A binder for this site on the Septum formation-related domain-containing protein from Micrococcaceae faces a mixed surface. Leucines lie among charged and polar residues, and loops leave backbone groups exposed. Covering the leucines is favorable, but any polar group buried alongside them gives up water and needs a new hydrogen-bond partner.

The target sequence: MEAKNYQLGDCFADFDSNAIKSKVVDCTTDHSAQLGAIFRYKADDTFPGATALRDKGREICRDLVLNEASTKYALLQQNVYPSATSWDNGDRRVDCFIVVNSGNTLKESVLQK

The starting nanobody (VHH): QVQLQESGGGLVQAGGSLRLSCVASGRIDDSDQMVWFRQAPGKERKFVAAIRGRSTIYAESVKGRFTISRDNAKNTVHLQMNSLKPEDTAVYYCHSRDFQRAAQYWGKGTQVTVSS

A model of the two together, with the target as the first chain:
Amino acid sequence: MEAKNYQLGDCFADFDSNAIKSKVVDCTTDHSAQLGAIFRYKADDTFPGATALRDKGREICRDLVLNEASTKYALLQQNVYPSATSWDNGDRRVDCFIVVNSGNTLKESVLQK
Amino acid sequence: QVQLQESGGGLVQAGGSLRLSCVASGRIDDSDQMVWFRQAPGKERKFVAAIRGRSTIYAESVKGRFTISRDNAKNTVHLQMNSLKPEDTAVYYCHSRDFQRAAQYWGKGTQVTVSS
């Protein structure tokens, strides 16, 4: 699935933040990441620069609350944001993913609803 | 390492109020998730309320009655519990999650008992 089609709460098998496409799976299937927050810049916004994009990612992750089931897992967060090239091609998304440490898996949603 | 210490529990009559506090011995800030859980005798631990940054979330059973708040200067999280019911009787646990270290911390809990 291409990144533009990701939805809040989507779960990803073998997540790689550098991949153009990722495998979206049901959250009861083994997965390594979950999309917890999305921010979208306007189409006509000026490219903010990598530092500003990174800071926006930290900002949107800051308000993300996890559920009780998440206490079973050692979890990190990972921001994904546009490059200058992907921005010129219309990418406006800043994503916050909840991810497991290498070699571990999630078996359920970790987001609080 | 962060150590969490809950206080403010006790025996209270139904309809009464209690204020729980959770003090952290190490650094916590707005990027950390702070959660109150509770566990009644013989039951699974259940989510009560969480705060992270400016976001707060409550279990449906406590909405409008409980308020979570944070004082970062004091490394403290509070749970104001109003209109208490016997069903609120439980050990209340403070939980912290540090997303930079993939780490979690638990307090030892404080007993809340609500009598009829």
């Amino acid at each position: 699935m291409e990144a533009k089609n990701y939805q809040l709460g989507d779960c990803f098998a073998d997540f790689d933040s550098n991949a153009i496409k990722s495998k979206v799976v049901d959250c009861t299937t083994d997965h390594s990441a979950q999309l917890g927050a999305i921010f979208r810049y306007k189409a006509d916004d000026t490219f903010p620069g990598a530092t500003a994009l990174r800071d926006k990612g930290r900002e949107i992750c800051r308000d993300l609350v996890l559920n009780e089931a998440s206490t079973k897992y050692a979890l990190l967060q990972q921001n994904v944001y546009p490059s200058a090239t992907s921005w010129d091609n219309g990418d406006r998304r800043v994503d916050c993913f909840i991810v497991v440490n290498s070699g571990n898996t999630l078996k359920e949603s970790v987001l609080q609803k | 390492q962060v150590q969490l210490q809950e206080s403010g529990g006790g025996l209270v009559q139904a309809g009464g109020s209690l204020r729980l506090s959770c003090v952290a011995s190490g650094r916590i800030d707005d990027s950390d998730q702070m959660v109150w859980f509770r566990q009644a005798p013989g039951k699974e631990r259940k989510f009560v309320a969480a705060i992270r940054g400016r976001s707060t979330i409550y279990a449906e059973s406590v909405k409008g009655r409980f308020t979570i708040s944070r004082d970062n200067a004091k490394n403290t999280v509070h749970l104001q519990m109003n209109s208490l019911k016997p069903e609120d009787t439980a050990v209340y646990y403070c939980h912290s999650r540090d997303f930079q270290r993939a780490a979690q911390y638990w307090g030892k809990g404080t007993q809340v008992t609500v009598s009829s």

Nothing here was measured: the structures were predicted, and every outcome was inferred from them. Residues are numbered sequentially along each chain, not by an antibody scheme. In each round, a script made substitutions in the nanobody, and the variant was compared with the best design so far.

Round 1 tried Gln33Arg in CDR1, where the glutamine rested against target Val65 and Leu66 and hydrogen-bonded to the Leu66 backbone. The variant ranked far worse. It could not be placed reliably on the target, perhaps because a longer, charged side chain fitted this spot poorly.

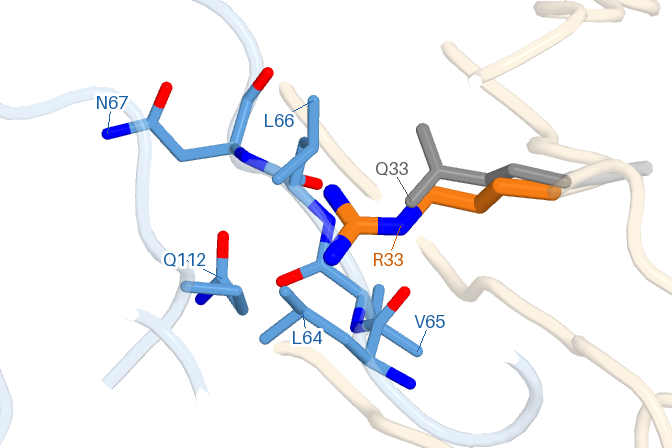
Gln33Arg, overlaid on the earlier pose near target Val65 and Leu66, with the old side chain gray, the new one orange and target residues blue. The close-ups each come from a single predicted structure, whose polar contacts are dashed; the discussion ignores those that don't recur across predictions.

Round 2 made Arg52Gln + Gly53Ala in CDR2. Arg52 hydrogen-bonded to target Gln77 and the backbone of Cys61, Arg62 and Leu64, while Gly53 grazed target Arg62 and Asp63. Predicted affinity was lower. Both new residues made only glancing contact. Glutamine was probably too short to replace the arginine's bonds, although the alanine may have contributed.

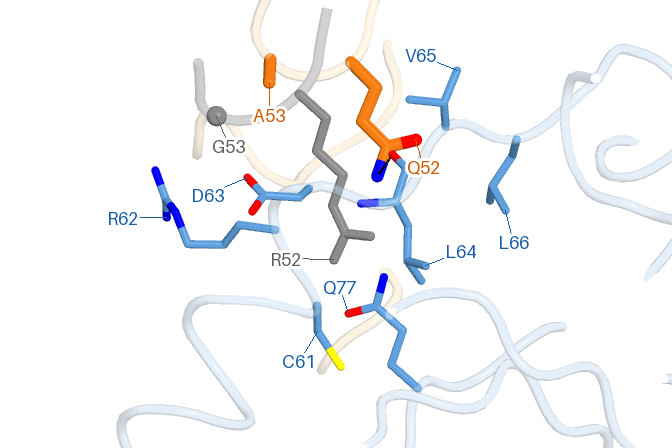
Arg52Gln + Gly53Ala beside target Cys61, Arg62, Leu64 and Gln77.

Round 3 tested Ala102Gly in CDR3, where the alanine lay against target Ala74, Leu75 and Leu76. The modelled interface deteriorated. Glycine hardly reached those residues, suggesting that the methyl group supplied useful packing or restrained the loop.

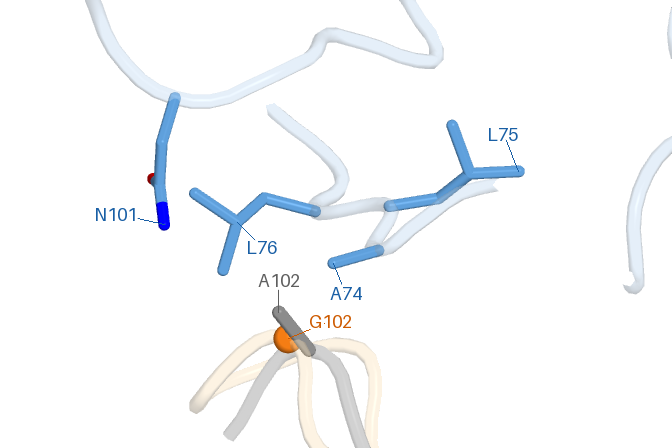
Ala102Gly with target Ala74, Leu75 and Leu76.

In round 4, Phe99Trp changed a CDR3 ring that covered target Leu66, Leu76 and Gln77. This was predicted to be strongly deleterious, and no dependable pose emerged. The indole may have been too bulky, or its polar NH ill suited to the leucines.

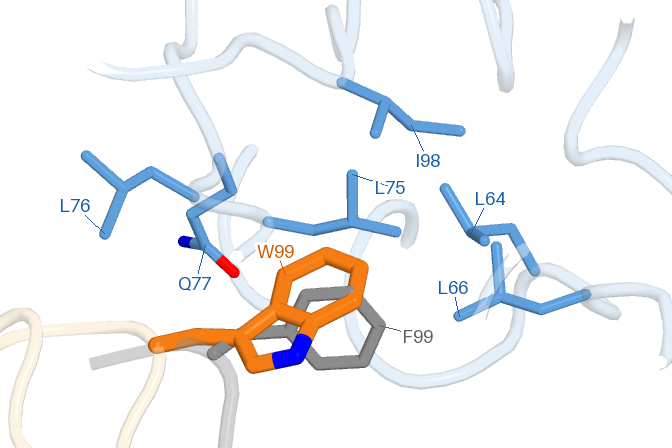
Phe99Trp with target Leu66, Leu76 and Gln77.

Round 5 introduced Ile57Val at a CDR2 position touching target Val65 and Gln112. The variant was superior by the score and became the best design so far. Valine kept both contacts, while binder Gln33 lost its packing against target Val65 and binder Phe47 left target Gln112. These changes do not explain the gain.

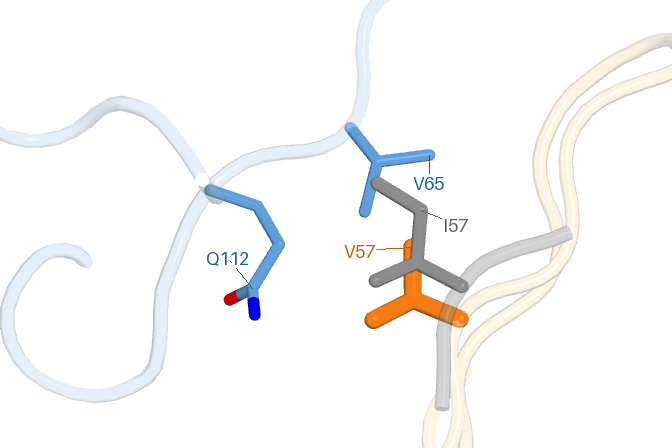
Ile57Val with target Val65 and Gln112.

Round 6 applied Ala102Gly to the Val57 design, whose alanine still met target Ala74, Leu75 and Leu76. It ranked worse. Those contacts again faded, this time with no changes elsewhere, which strengthened the case for the methyl group.

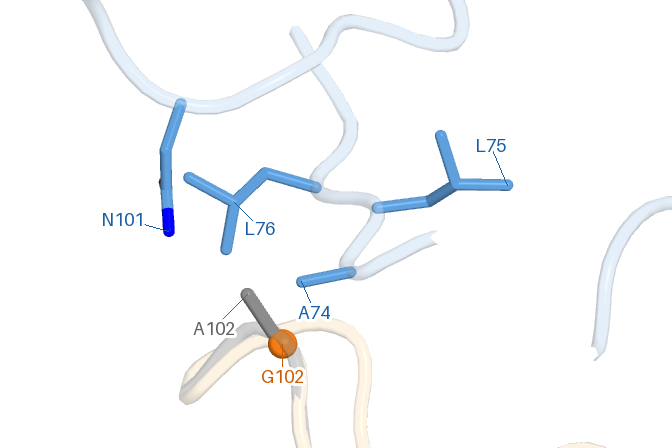
Ala102Gly beside target Ala74, Leu75, Leu76 and Asn101.

Round 7 combined Arg52Tyr + Phe99Leu. The arginine bonded to target Gln77 and the backbone of Cys61, Arg62 and Leu64, and the phenylalanine touched target Leu66 and Gln77. Predicted affinity was higher, and both substitutions were carried forward. Tyr52 kept hydrogen bonds to the target's Cys61 backbone and Gln77 while lying against Arg62, Leu64 and Leu66. Leu99 contacted target Leu75 and Gln77 and formed a backbone-to-backbone hydrogen bond with the latter. Elsewhere, binder Gln33 switched its hydrogen bond to target Ser70. Tyrosine plausibly suited this mixed patch by offering a ring to the leucines and a hydroxyl to the polar groups, but neither substitution was tested alone.

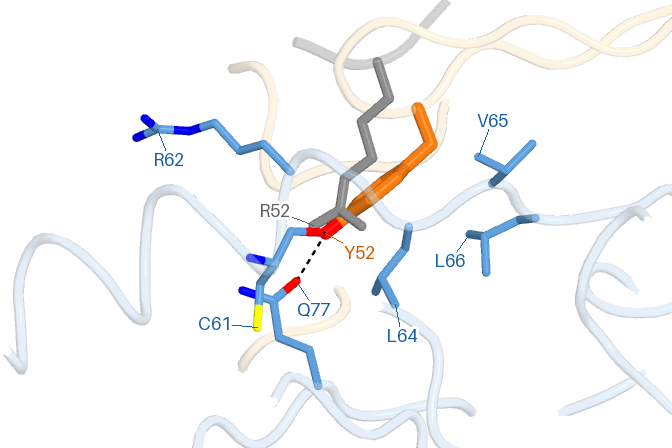
Arg52Tyr among target Cys61, Arg62, Leu64, Leu66 and Gln77.

Round 8 made Arg54Tyr in CDR2, where the arginine formed a salt bridge with target Asp63. The result was far inferior by the score. Tyrosine found no lasting contact, and the nanobody shifted on the target. The lost charge pair may have mattered, but its effect could not be separated from that wider movement.

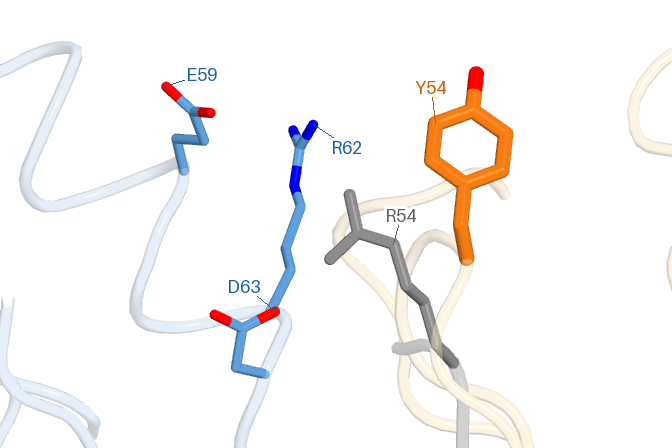
Arg54Tyr near target Glu59, Arg62 and Asp63.

Round 9 tried Leu99His at the residue lying against target Leu75 and Gln77. Predicted affinity was much lower, and the pose was uncertain. Histidine is no larger than the phenylalanine tolerated earlier, so polarity seemed a likelier cause than size.

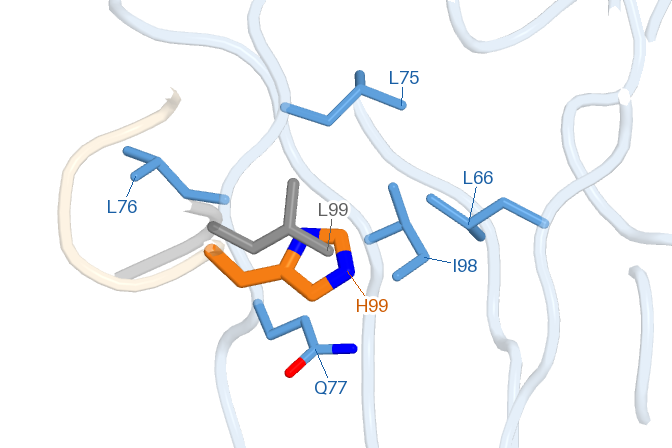
Leu99His with target Leu66, Leu75 and Gln77.

In round 10, Asp30Tyr replaced a CDR1 residue that leaned on target Arg62. The modelled interface deteriorated sharply. Tyr30 had no consistent partner, the nanobody moved, and binder Gln33 lost its contacts with target Leu66 and Ser70. The aspartate may have helped position the loop.

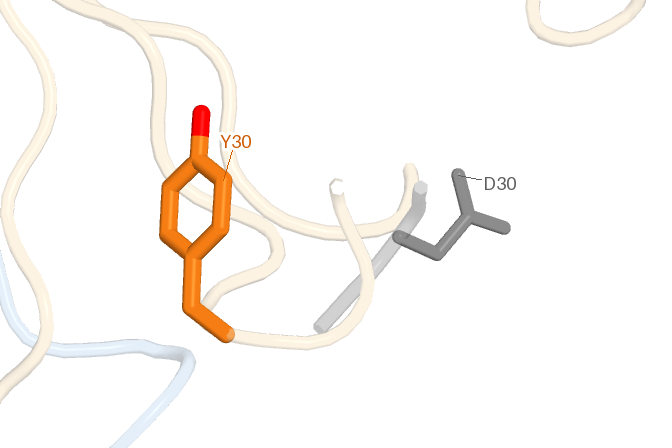
Asp30Tyr, with the old binder overlaid on the new pose and no target residue near enough to draw.

Round 11 tested Arg97Gln in CDR3. The arginine touched target Thr71 and hydrogen-bonded to the backbone of Ser70, Thr71 and Tyr73. The substitution was predicted to be beneficial and was kept. Gln97 bonded to the backbone of target Tyr73 and Leu75 and nestled against Leu75, while binder Gln104 gained a bond to the Tyr73 backbone. An amide both donates and accepts hydrogen bonds, which probably suited this stretch better than arginine's donor-only side chain. The salt bridge from binder Arg54 to target Asp63 disappeared, so it was apparently dispensable here.

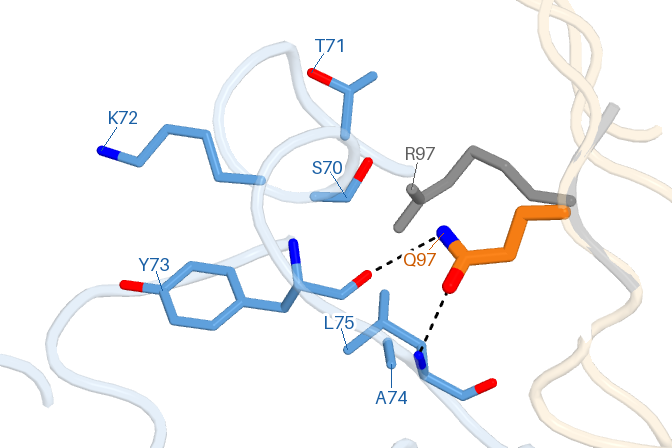
Arg97Gln along target Ser70, Thr71, Tyr73 and Leu75.

Round 12 made Tyr52Asn, where tyrosine bonded to target Cys61 and Gln77 and covered Arg62, Leu64 and Leu66. The variant ranked worse. Asparagine managed only a bond to the target's Leu64 backbone and contact with Leu66. Like glutamine earlier, it seemed too small to span the patch.

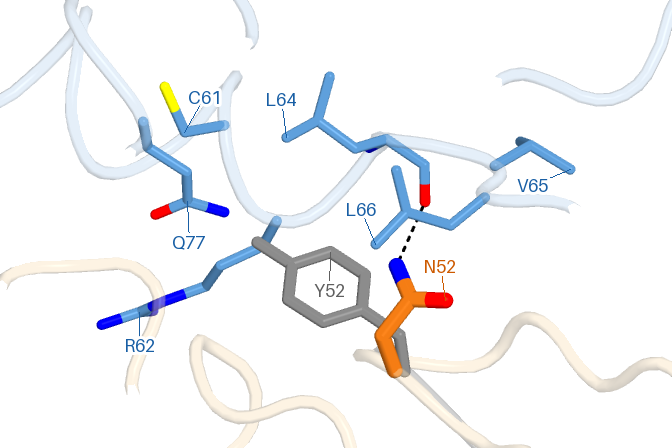
Tyr52Asn with target Cys61, Leu64, Leu66 and Gln77.

Round 13 applied Tyr52Arg + Leu99Phe, restoring the starting residues in the presence of Gln97. The tyrosine spanned the patch just described, and the leucine met target Leu75 and Gln77. Predicted affinity was lower. In a shifted pose, Arg52 bonded to target Cys61, Leu64 and Gln77, and Phe99 touched target Leu66, Leu75, Leu76 and Gln77. However, binder Gln33 lost target Ser70, and binder Val35 and Phe47 lost target Thr71. Good local contacts may have come at the expense of the overall fit.

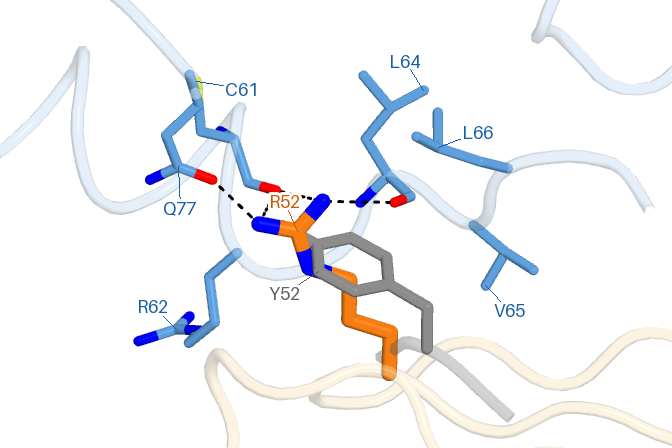
Tyr52Arg with target Cys61, Arg62, Leu64, Val65 and Gln77.

Round 14 returned to Gln33Arg, with the glutamine now touching target Leu66 and bonding to Ser70. The variant was far inferior by the score. Arginine kept those contacts and added bonds to the target backbone at Leu66 and Asn67, but binder Gln97 lost its hold on target Leu75. Accommodating the longer side chain may have disturbed CDR3.

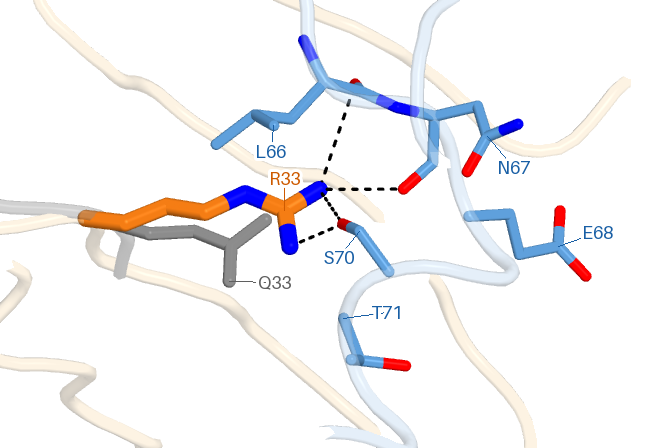
Gln33Arg beside target Leu66, Asn67 and Ser70.

Round 15 tried Val35Ile, at a CDR1 residue resting on target Thr71. It was predicted to be neutral, and valine stayed. Isoleucine made the same contact, so its extra carbon apparently added little.

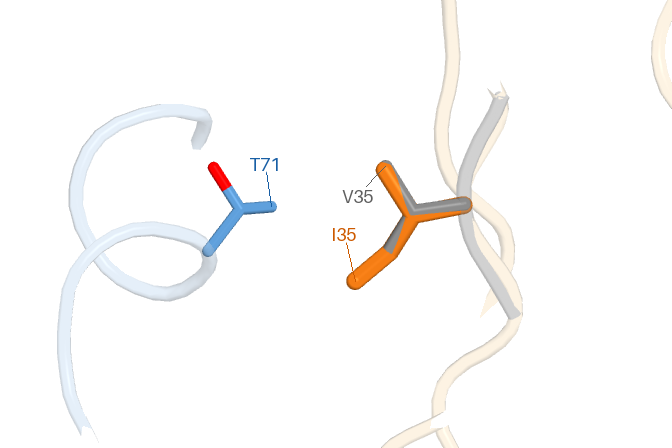
Val35Ile next to target Thr71.

Round 16 paired Asp30Pro + Gln33Asn. The aspartate now only brushed target Arg62, while the glutamine engaged target Leu66 and Ser70. The variant ranked far worse and had no reliable placement. Proline might have distorted CDR1, or asparagine might have fallen short of target Ser70, but the effects could not be separated.

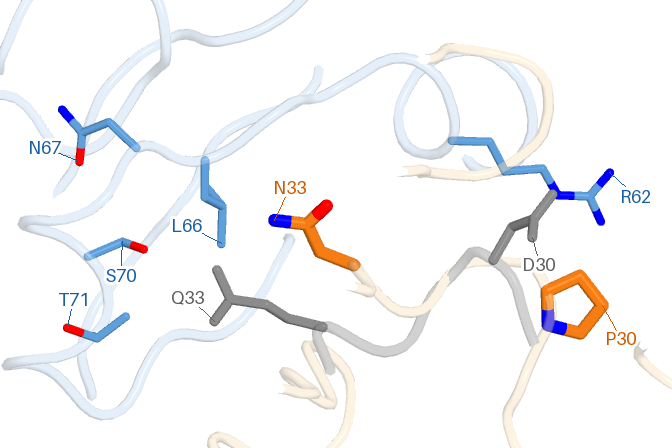
Asp30Pro + Gln33Asn near target Arg62, Leu66 and Ser70.

Round 17 tested Leu99Met at the contact with target Leu75 and Gln77. Predicted affinity was about the same, and leucine was retained. Methionine preserved both contacts and the backbone hydrogen bond, and also reached target Leu66, consistent with a position that accepts nonpolar side chains of moderate size.

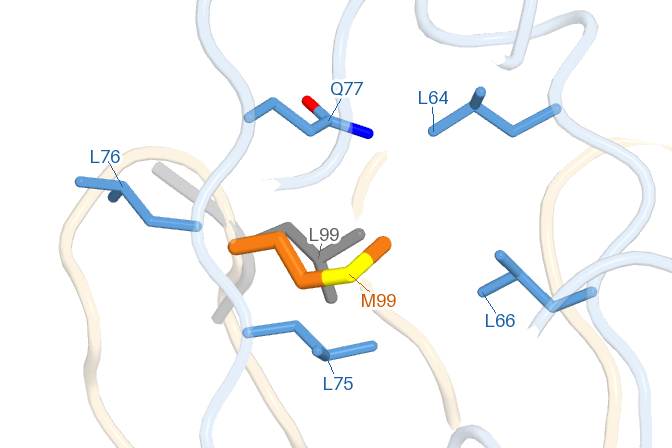
Leu99Met with target Leu66, Leu75 and Gln77.

Round 18 made Leu99Tyr + Ala102Asn, where leucine met target Leu75 and Gln77 and alanine met target Leu76. The pair was predicted to be strongly deleterious, leaving no trustworthy pose. Both substitutions brought bulk and polarity toward the target's leucines, and either could have been responsible.

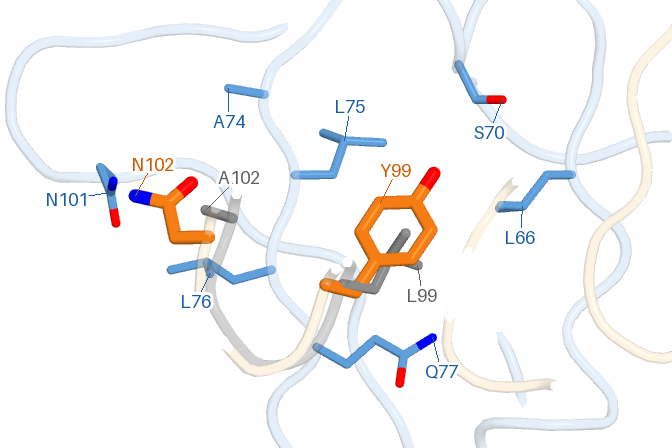
Leu99Tyr + Ala102Asn with target Leu66, Leu75, Leu76 and Gln77.

The best design overall came from round 11. It carried Arg52Tyr + Ile57Val + Arg97Gln + Phe99Leu, ranked far better than the start, and had a confidently predicted interface.

Its sequence: QVQLQESGGGLVQAGGSLRLSCVASGRIDDSDQMVWFRQAPGKERKFVAAIYGRSTVYAESVKGRFTISRDNAKNTVHLQMNSLKPEDTAVYYCHSQDLQRAAQYWGKGTQVTVSS

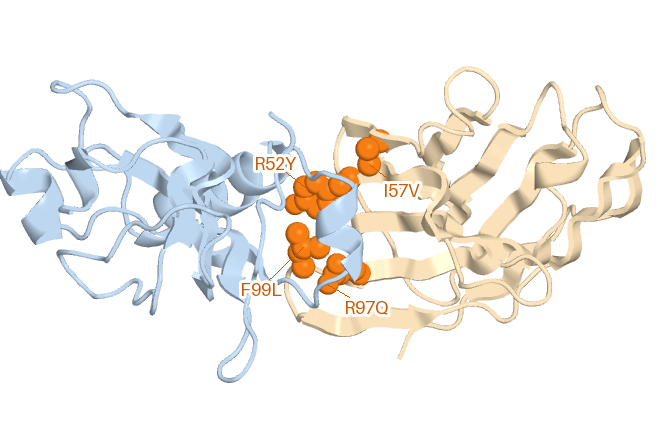
The final complex, with the target pale blue, the binder pale orange and side chains that differ from the start as orange spheres.

The predictions favored a binder that covers the target's leucines while hydrogen-bonding to the backbone beside them. At binder position 52, that meant tyrosine, reaching across target Leu64 and Leu66 with bonds to Cys61 and Gln77. At position 97, it meant a glutamine paired with the backbone of target Tyr73 and Leu75. Position 99 favored a medium nonpolar residue, leucine or methionine. Around these, the models preferred binder Gln33 against target Leu66 and Ser70, binder Ala102 against target Leu76, and valine over isoleucine at position 57, while either served at position 35.

In the binder, the predictions argued against short amides at 52, arginine at 33, glycine at 102, rings bearing polar groups at 99, and tyrosine at 30 or 54. They also gave no reward for extra local hydrogen bonds when contacts elsewhere loosened, as with Gln33Arg, so each substitution is best judged across the whole modelled interface.